Engineer: The site on this Priestia koreensis thioesterase mixes greasy side chains with charges and exposed backbone. A binder has to cover the former without stranding the polar groups. How does a nanobody manage that?

The target sequence is: MKHLTSITTRLQETDALGHINNISYFIYFEEARIDFFKTLGFADSASNWHYILASTQCNFRGQTYFDERITVETTVKNIGNTSMNLHHVIRREKTGEVLADGQAIVVYFNFIHQKSERIPEGLRQMLARYDYEDEPLEKGV

The starting nanobody, numbered sequentially rather than by an antibody scheme, is: DVQLQASGGGSVQAGGSLRLSCVASQNITSFPSMGWYRQVPGSQRERVALIFEKVGIYAGSVEGRFTISRDNAKNSIYLQMNNLKPEDSAVYYCRAGSRNIYWGQGTQVTVSS

Here is the predicted structure of the unmutated complex.
């Protein structure tokens, strides 16, 4: 299954040409990751936070403007011992057109002890339900 | 909408036990995450325990003393709290996570020394 996060783009995210700035797509990825981990119980507040971002990348596929509805899809590409590879796809909500896609390496991390931890078995089983389908992205419409 | 009814709080002496219950208005198998949080006045709610399928995940401060469980037939989760300490005194909240986050009403736990 996919985790879906709906976002309405904001004026402050636009560049001088009126398009959403490419850097803003990383913000949308971050919003989607926070939304995903909140659902699971690991991002409600600073004291409940249990992950860090190790790396992320984004491929920019299409343009959008402020005050547009977009959906960020989050899936799990693979699950390591202490880390997971998340996959994100940003689509225009009305058309399904792919605007961006990318990955994030996330580490299960204990902020009290300042170290990575093994992903607990129950959480691992739940993450596996968000499995990534290795499917070629279609050209946007 | 989802309703969560928490119960089982009360007053006990240190070393005592309590069992909290949370009953959901819908099938709990539809929630990716359920658990218990607690709050003392002036603080944010802190995660105490989460349950994923049959496996509990615990805050370090309660590990070995608290056990989370679920009963799908009763649409319920439970928190068995053993060897209670004064620092466990708080309002305890049931939480269900899906696309939305749902909270039960609090149930007070008071542990006297």
């Amino acid at each position: 299954m996919k985790h879906l996060t709906s976002i309405t783009t904001r004026l402050q995210e636009t560049d001088a040409l009126g398009h959403i700035n490419n850097i803003s797509y990383f913000i949308y990825f971050e919003e989607a990751r926070i939304d995903f981990f909140k659902t699971l119980g690991f991002a409600d507040s600073a004291s409940n936070w249990h992950y860090i971002l190790a790396s992320t990348q984004c491929n920019f596929r299409g343009q959008t403007y402020f005050d547009e509805r977009i959906t960020v899809e989050t899936t799990v590409k693979n699950i390591g011992n202490t880390s997971m590879n998340l996959h994100h796809v940003i689509r225009r909500e009305k058309t399904g057109e792919v605007l961006a896609d990318g990955q994030a390496i996330v580490v299960y991390f204990n902020f009290i002890h300042q170290k990575s931890e093994r992903i607990p078995e129950g959480l691992r089983q739940m993450l596996a339900r968000y499995d990534y389908e290795d499917e070629p992205l279609e050209k946007g419409v | 909408d989802v309703q969560l009814q928490a119960s089982g709080g009360g007053s006990v002496q240190a070393g005592g036990s309590l069992r909290l219950s949370c009953v959901a208005s819908q099938n709990i198998t539809s929630f990716p995450s359920m658990g218990w949080y607690r709050q003392v006045p002036g603080s944010q709610r802190e995660r105490v325990a989460l349950i994923f399928e049959k496996v509990g995940i615990y805050a370090g401060s309660v590990e070995g003393r608290f056990t989370i469980s679920r009963d799908n037939a009763k649409n319920s989760i439970y928190l068995q709290m053993n060897n209670l300490k004064p620092e466990d005194s708080a309002v305890y909240y049931c939480r269900a996570g899906s696309r939305n986050i749902y909270w039960g009403q609090g149930t007070q736990v008071t542990v006297s020394s």

Analyst: Every structure and outcome here is computed, a model's judgement of the interface rather than a measurement. The binder's Phe52, in CDR2, lies against target Leu40, Phe42, Gly122, Leu123 and Met126. Its Ser33, Tyr37, Arg47 and Arg95 hydrogen-bond to target backbone, and Arg95 also pairs with target Asp44. Each round is compared with the parent, the best design so far.

Engineer: Consider p.Ile101Asn in the binder's CDR3. Does it raise, lower or preserve binding?

Analyst: It lowers predicted binding sharply, so the parent stays. Ile101 only grazes target Lys38 and Thr39, yet the Asn variant cannot be placed reliably. Such light contacts don't explain so large a loss.

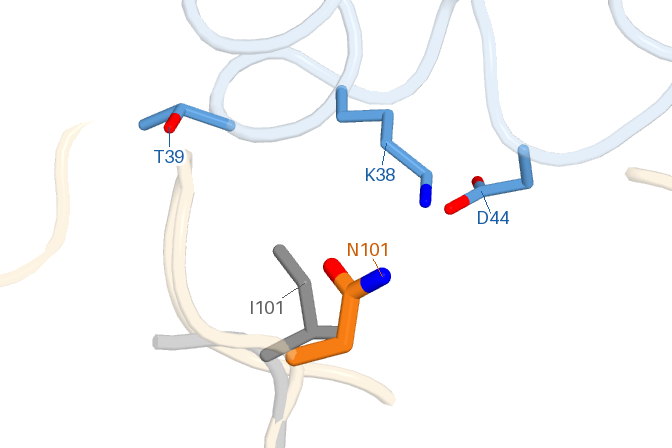
The p.Ile101Asn variant laid onto the parent's pose near target Lys38, Thr39 and Asp44, with the old side chain gray, the new one orange and target residues blue. Only one of the repeated predictions is pictured each time, with dashes for its possible hydrogen bonds; some don't hold up in repeat predictions, and the text doesn't count them.

Engineer: How would binding shift with p.Gly97Ala, also in CDR3?

Analyst: It would likely weaken greatly, and the mutation is dropped. Ala97 rests on target Thr39, which glycine hardly reaches, but binder Tyr37 loses its hydrogen bond to target Gly41, and Arg45 and Arg47 lose bonds to target Asn48. The methyl may disturb how the framework sits in this parent.

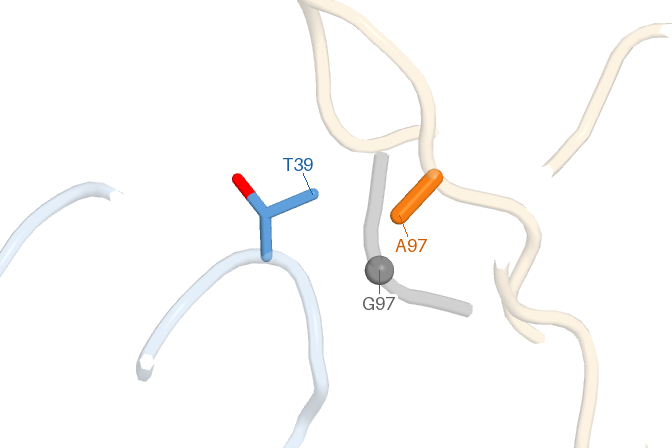
Close-up of p.Gly97Ala beside target Thr39.

Engineer: Does p.Ile57Val in CDR2 compromise binding?

Analyst: No, it's a predicted improvement and becomes the parent. Both side chains lie against target Pro120, so the contacts don't show why losing a methylene helps.

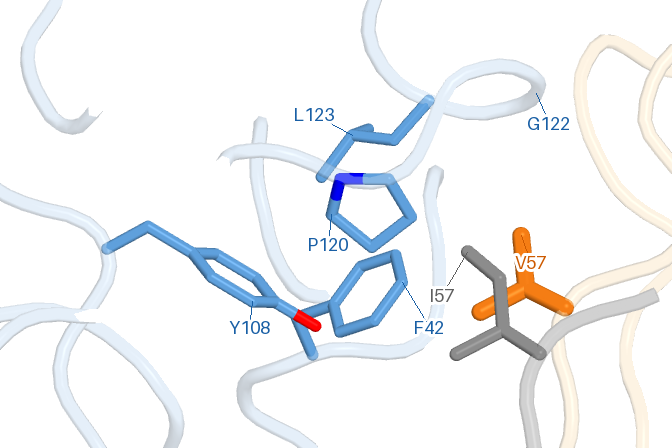
Close-up of p.Ile57Val with target Phe42, Pro120 and Leu123.

Engineer: Would you expect p.Pro32Val in CDR1 to destabilise the complex?

Analyst: No, the complex is likely stabilised, and Val32 carries forward. In this parent Pro32 contacts only target Thr39, whereas valine also reaches Met126. Binder Ser33 shifts its hydrogen bond from the backbone of target Leu40 to that of Thr39. A small branched hydrocarbon plausibly suits the nonpolar methionine, and removing proline may let the loop adjust.

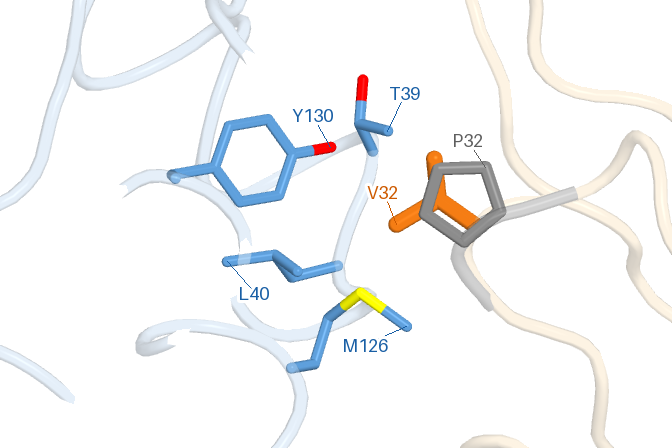
Close-up of p.Pro32Val with target Thr39, Leu40 and Met126.

Engineer: Gain, loss or no change from p.Val32Leu with p.Val57Ile?

Analyst: A large predicted loss, so both valines stay. Leu32 keeps target Thr39 but loses Met126, while Ile57 keeps Pro120 and trades Gly122 for Leu123. Restoring Ile57 undoes an earlier gain, so Leu32 cannot be assigned the blame alone.

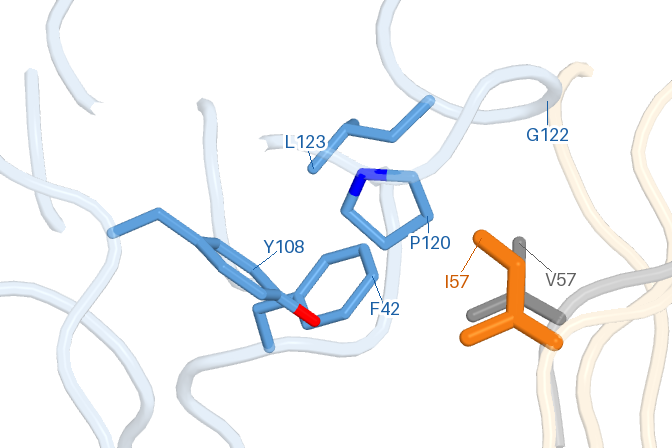
Close-up of p.Val57Ile with target Pro120, Gly122 and Leu123.

Engineer: If we swap in p.Glu53Asp in CDR2, does the binder hold on any differently?

Analyst: Not really; predicted binding is about the same, and Glu53 stays. The shorter acid gives up the salt bridge to target Arg129 and finds no lasting partner. That bridge may be worth little, or new contacts may compensate, with binder Gln44 meeting target Ser45 and Val57 meeting target Phe42.

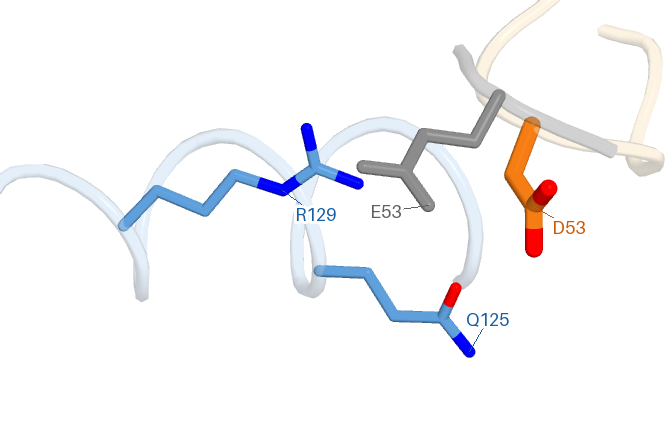
Close-up of p.Glu53Asp with target Gln125 and Arg129.

Engineer: Consider p.Ile101Glu. What happens to binding?

Analyst: It falls steeply in the prediction, so Ile101 remains. Isoleucine now leans on target Lys38. Glutamate forms a salt bridge with that lysine but also sits near target Asp44, which loses its hydrogen bond to binder Tyr37 and its salt bridge to Arg95. Repulsion between the acids probably costs more than the new pair earns.

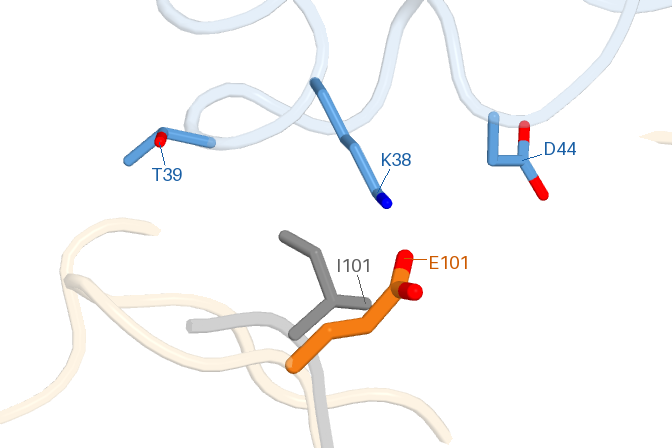
Close-up of p.Ile101Glu with target Lys38 and Asp44.

Engineer: How would binding shift with p.Phe52Val?

Analyst: It would likely weaken drastically, and the parent stands. The ring spans the nonpolar patch from target Leu40 and Phe42 across to Leu123 and Met126. With valine, no dependable binding arrangement emerges, presumably because it is too short to bridge them.

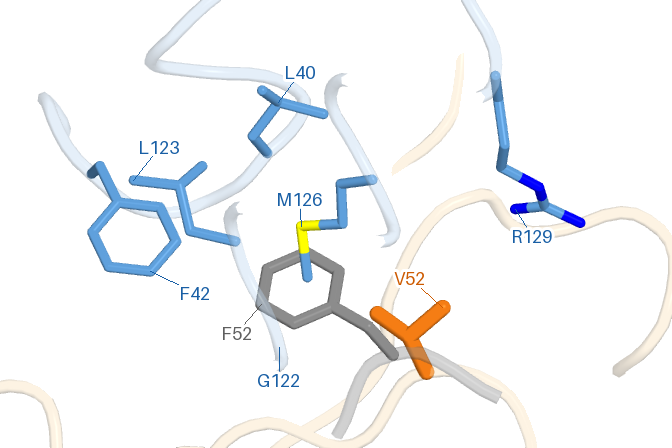
Close-up of p.Phe52Val with target Leu40, Phe42, Leu123 and Met126.

Engineer: Does p.Phe52Thr with p.Ile101Met compromise binding?

Analyst: Yes, severely in the model, and neither is kept. Thr52 hydrogen-bonds to target Gln125 and retains only Met126 from the ring's patch, while Met101 contacts Thr39 instead of Lys38. The whole binder shifts, and its Val32 and Ser33 lose target Thr39. Losing the ring is a plausible cause, but the two mutations aren't separated.

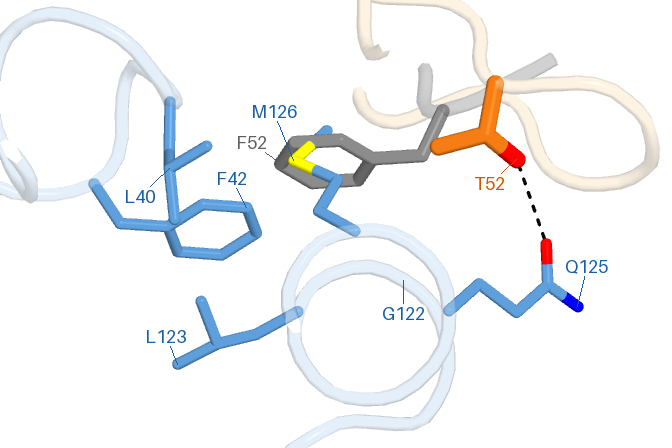
Close-up of p.Phe52Thr with target Phe42, Gln125 and Met126.

Engineer: Would you expect p.Val32Tyr to destabilise the complex?

Analyst: Yes, it is likely much less stable, so Val32 stays. Valine fits against target Thr39 and Met126, but tyrosine leaves the binder's position uncertain. The space may be too tight for a ring.

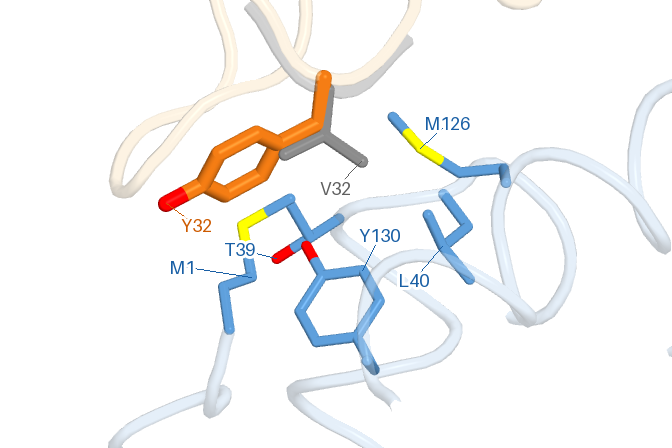
Close-up of p.Val32Tyr with target Thr39, Met126 and Tyr130.

Engineer: Gain, loss or no change from p.Leu50His in CDR2?

Analyst: A heavy predicted loss, leaving the parent unchanged. Leu50 covers target Gly41 and Phe42, and with histidine the model finds no convincing fit. A rigid, polar ring may match that surface poorly.

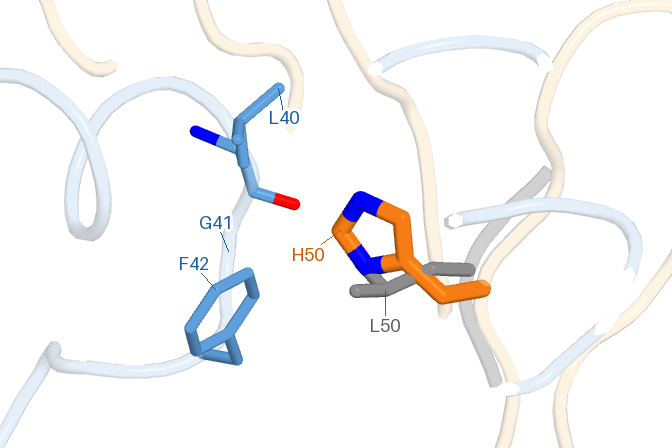
Close-up of p.Leu50His with target Gly41 and Phe42.

Engineer: With p.Ser98Thr in CDR3, does the binder hold on any differently?

Analyst: Not really; the prediction is about level, and Ser98 stays. Its backbone hydrogen-bonds to target Thr39, whereas Thr98 merely brushes that residue. The bond appears dispensable.

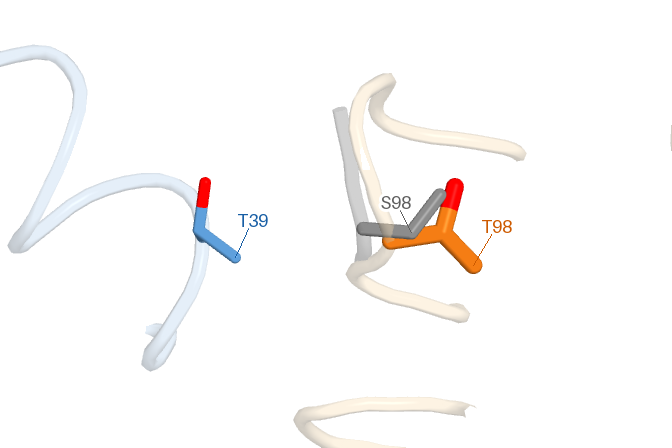
Close-up of p.Ser98Thr beside target Thr39.

Engineer: Consider p.Val55Leu in CDR2 with p.Gly97Ala. Do they raise, lower or preserve binding?

Analyst: They raise predicted binding, and both enter the parent. Val55 contacts only target Gly122, while leucine extends along the helix to Glu121 and Gln125. Ala97 settles against target Thr39. Binder Ser33 returns its hydrogen bond to target Leu40, Val57 gains Phe42, and Ser98 loses its bond to Thr39.

Leucine's wider coverage is a tempting explanation, since Ala97 alone does badly in the starting design. But positions 32 and 57 now differ too, so neither mutation earns individual credit.

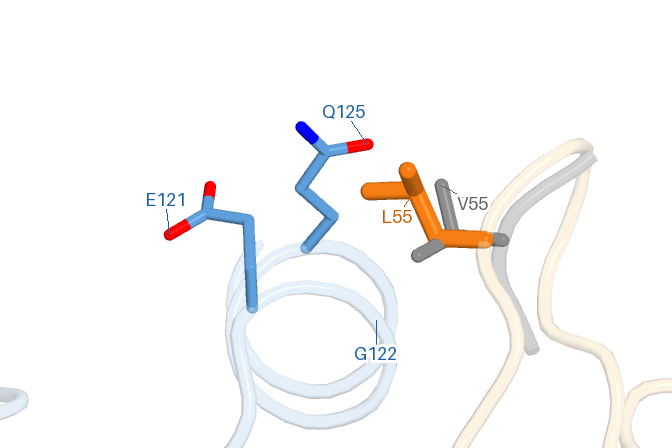
Close-up of p.Val55Leu with target Glu121, Gly122 and Gln125.

Engineer: How would binding shift with p.Leu50Phe?

Analyst: It would likely weaken a great deal, so Leu50 stays. Leucine's fit on target Gly41 and Phe42 gives way to an unreliable placement. Since both a polar and a nonpolar ring fare badly, shape probably matters here as well as greasiness.

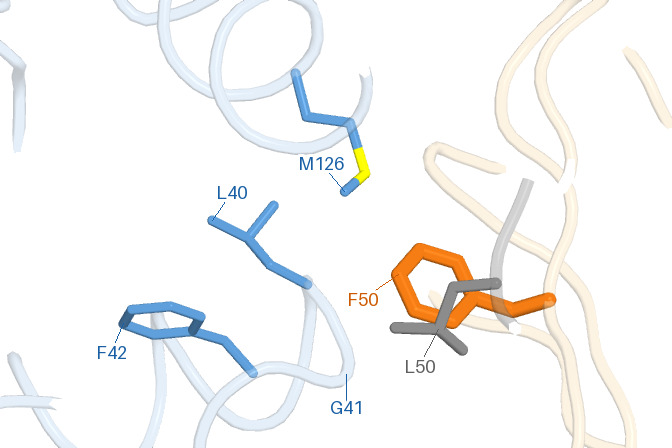
Close-up of p.Leu50Phe with target Leu40, Gly41 and Phe42.

Engineer: Does p.Ser33Phe in CDR1 compromise binding?

Analyst: Yes, badly by this prediction, and it is discarded. Ser33 nestles against target Leu40 and hydrogen-bonds to its backbone. The Phe33 variant has no trustworthy docked position, perhaps because the ring lacks a hydroxyl and needs far more room.

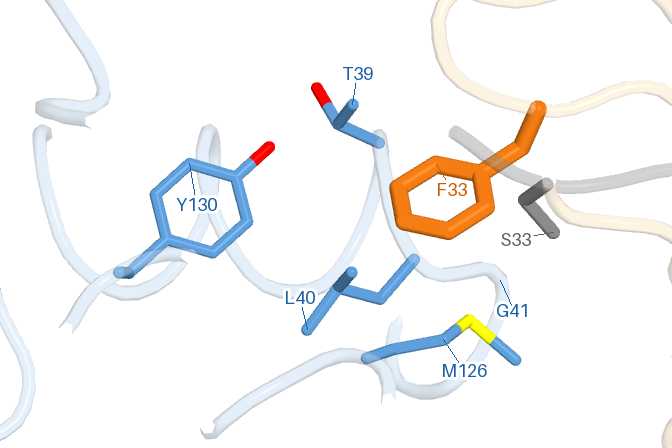
Close-up of p.Ser33Phe with target Thr39, Leu40 and Gly41.

Engineer: Would you expect p.Ser33Gly with p.Arg95Lys in CDR3 to destabilise the complex?

Analyst: Yes, it is likely destabilised severely, and the parent holds. Glycine removes the hydroxyl facing target Leu40. Lysine keeps the charge but lacks the guanidinium with which arginine can engage both target Asp44 and the Lys38 backbone. The variant cannot be placed with confidence, and either mutation could be responsible.

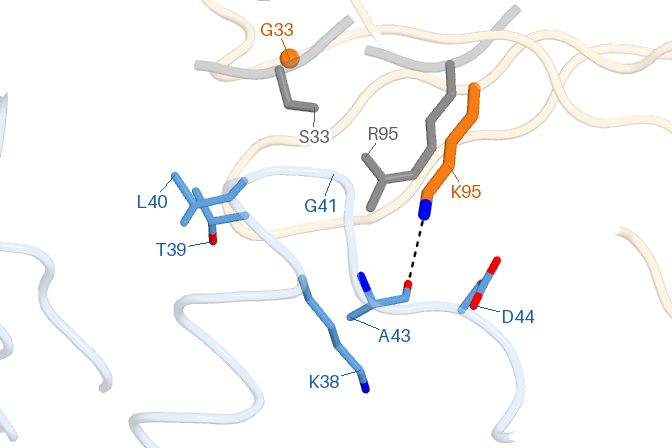
Close-up of p.Arg95Lys and p.Ser33Gly with target Lys38, Leu40 and Asp44.

Engineer: Which design comes out best overall?

Analyst: The one carrying p.Pro32Val, p.Val55Leu, p.Ile57Val and p.Gly97Ala. It is predicted to bind far better than the start, with a confidently modelled interface.

Its sequence is: DVQLQASGGGSVQAGGSLRLSCVASQNITSFVSMGWYRQVPGSQRERVALIFEKLGVYAGSVEGRFTISRDNAKNSIYLQMNNLKPEDSAVYYCRAASRNIYWGQGTQVTVSS

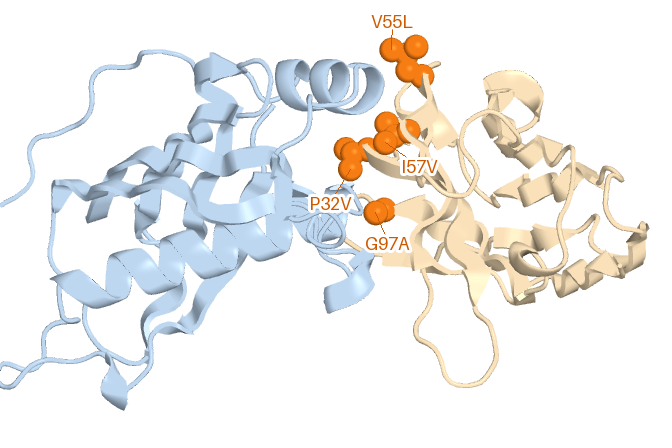
The whole final complex, with the target pale blue, the binder pale orange and side chains that differ from the start as orange spheres.

Engineer: So what does this target want from a binder?

Analyst: The predictions favor a closely fitted nonpolar core: the binder's Phe52 ring across target Phe42, Leu123 and Met126, aliphatic Leu50 on Gly41 and Phe42, and compact valines at 32 and 57. Leu55 and Ala97 are favored as a pair.

Around that core, the favored designs keep binder Ser33, Tyr37, Arg47 and Arg95 bonded to target backbone, with Tyr37 and Arg95 also holding Asp44, and retain nonpolar Ile101 beside target Lys38. Binder positions 53 and 98 tolerate conservative changes. The predictions argue against rings at 32, 33 or 50, a small residue at 52, and Asn or Glu at 101, where an acid sits close to the target's own Asp44.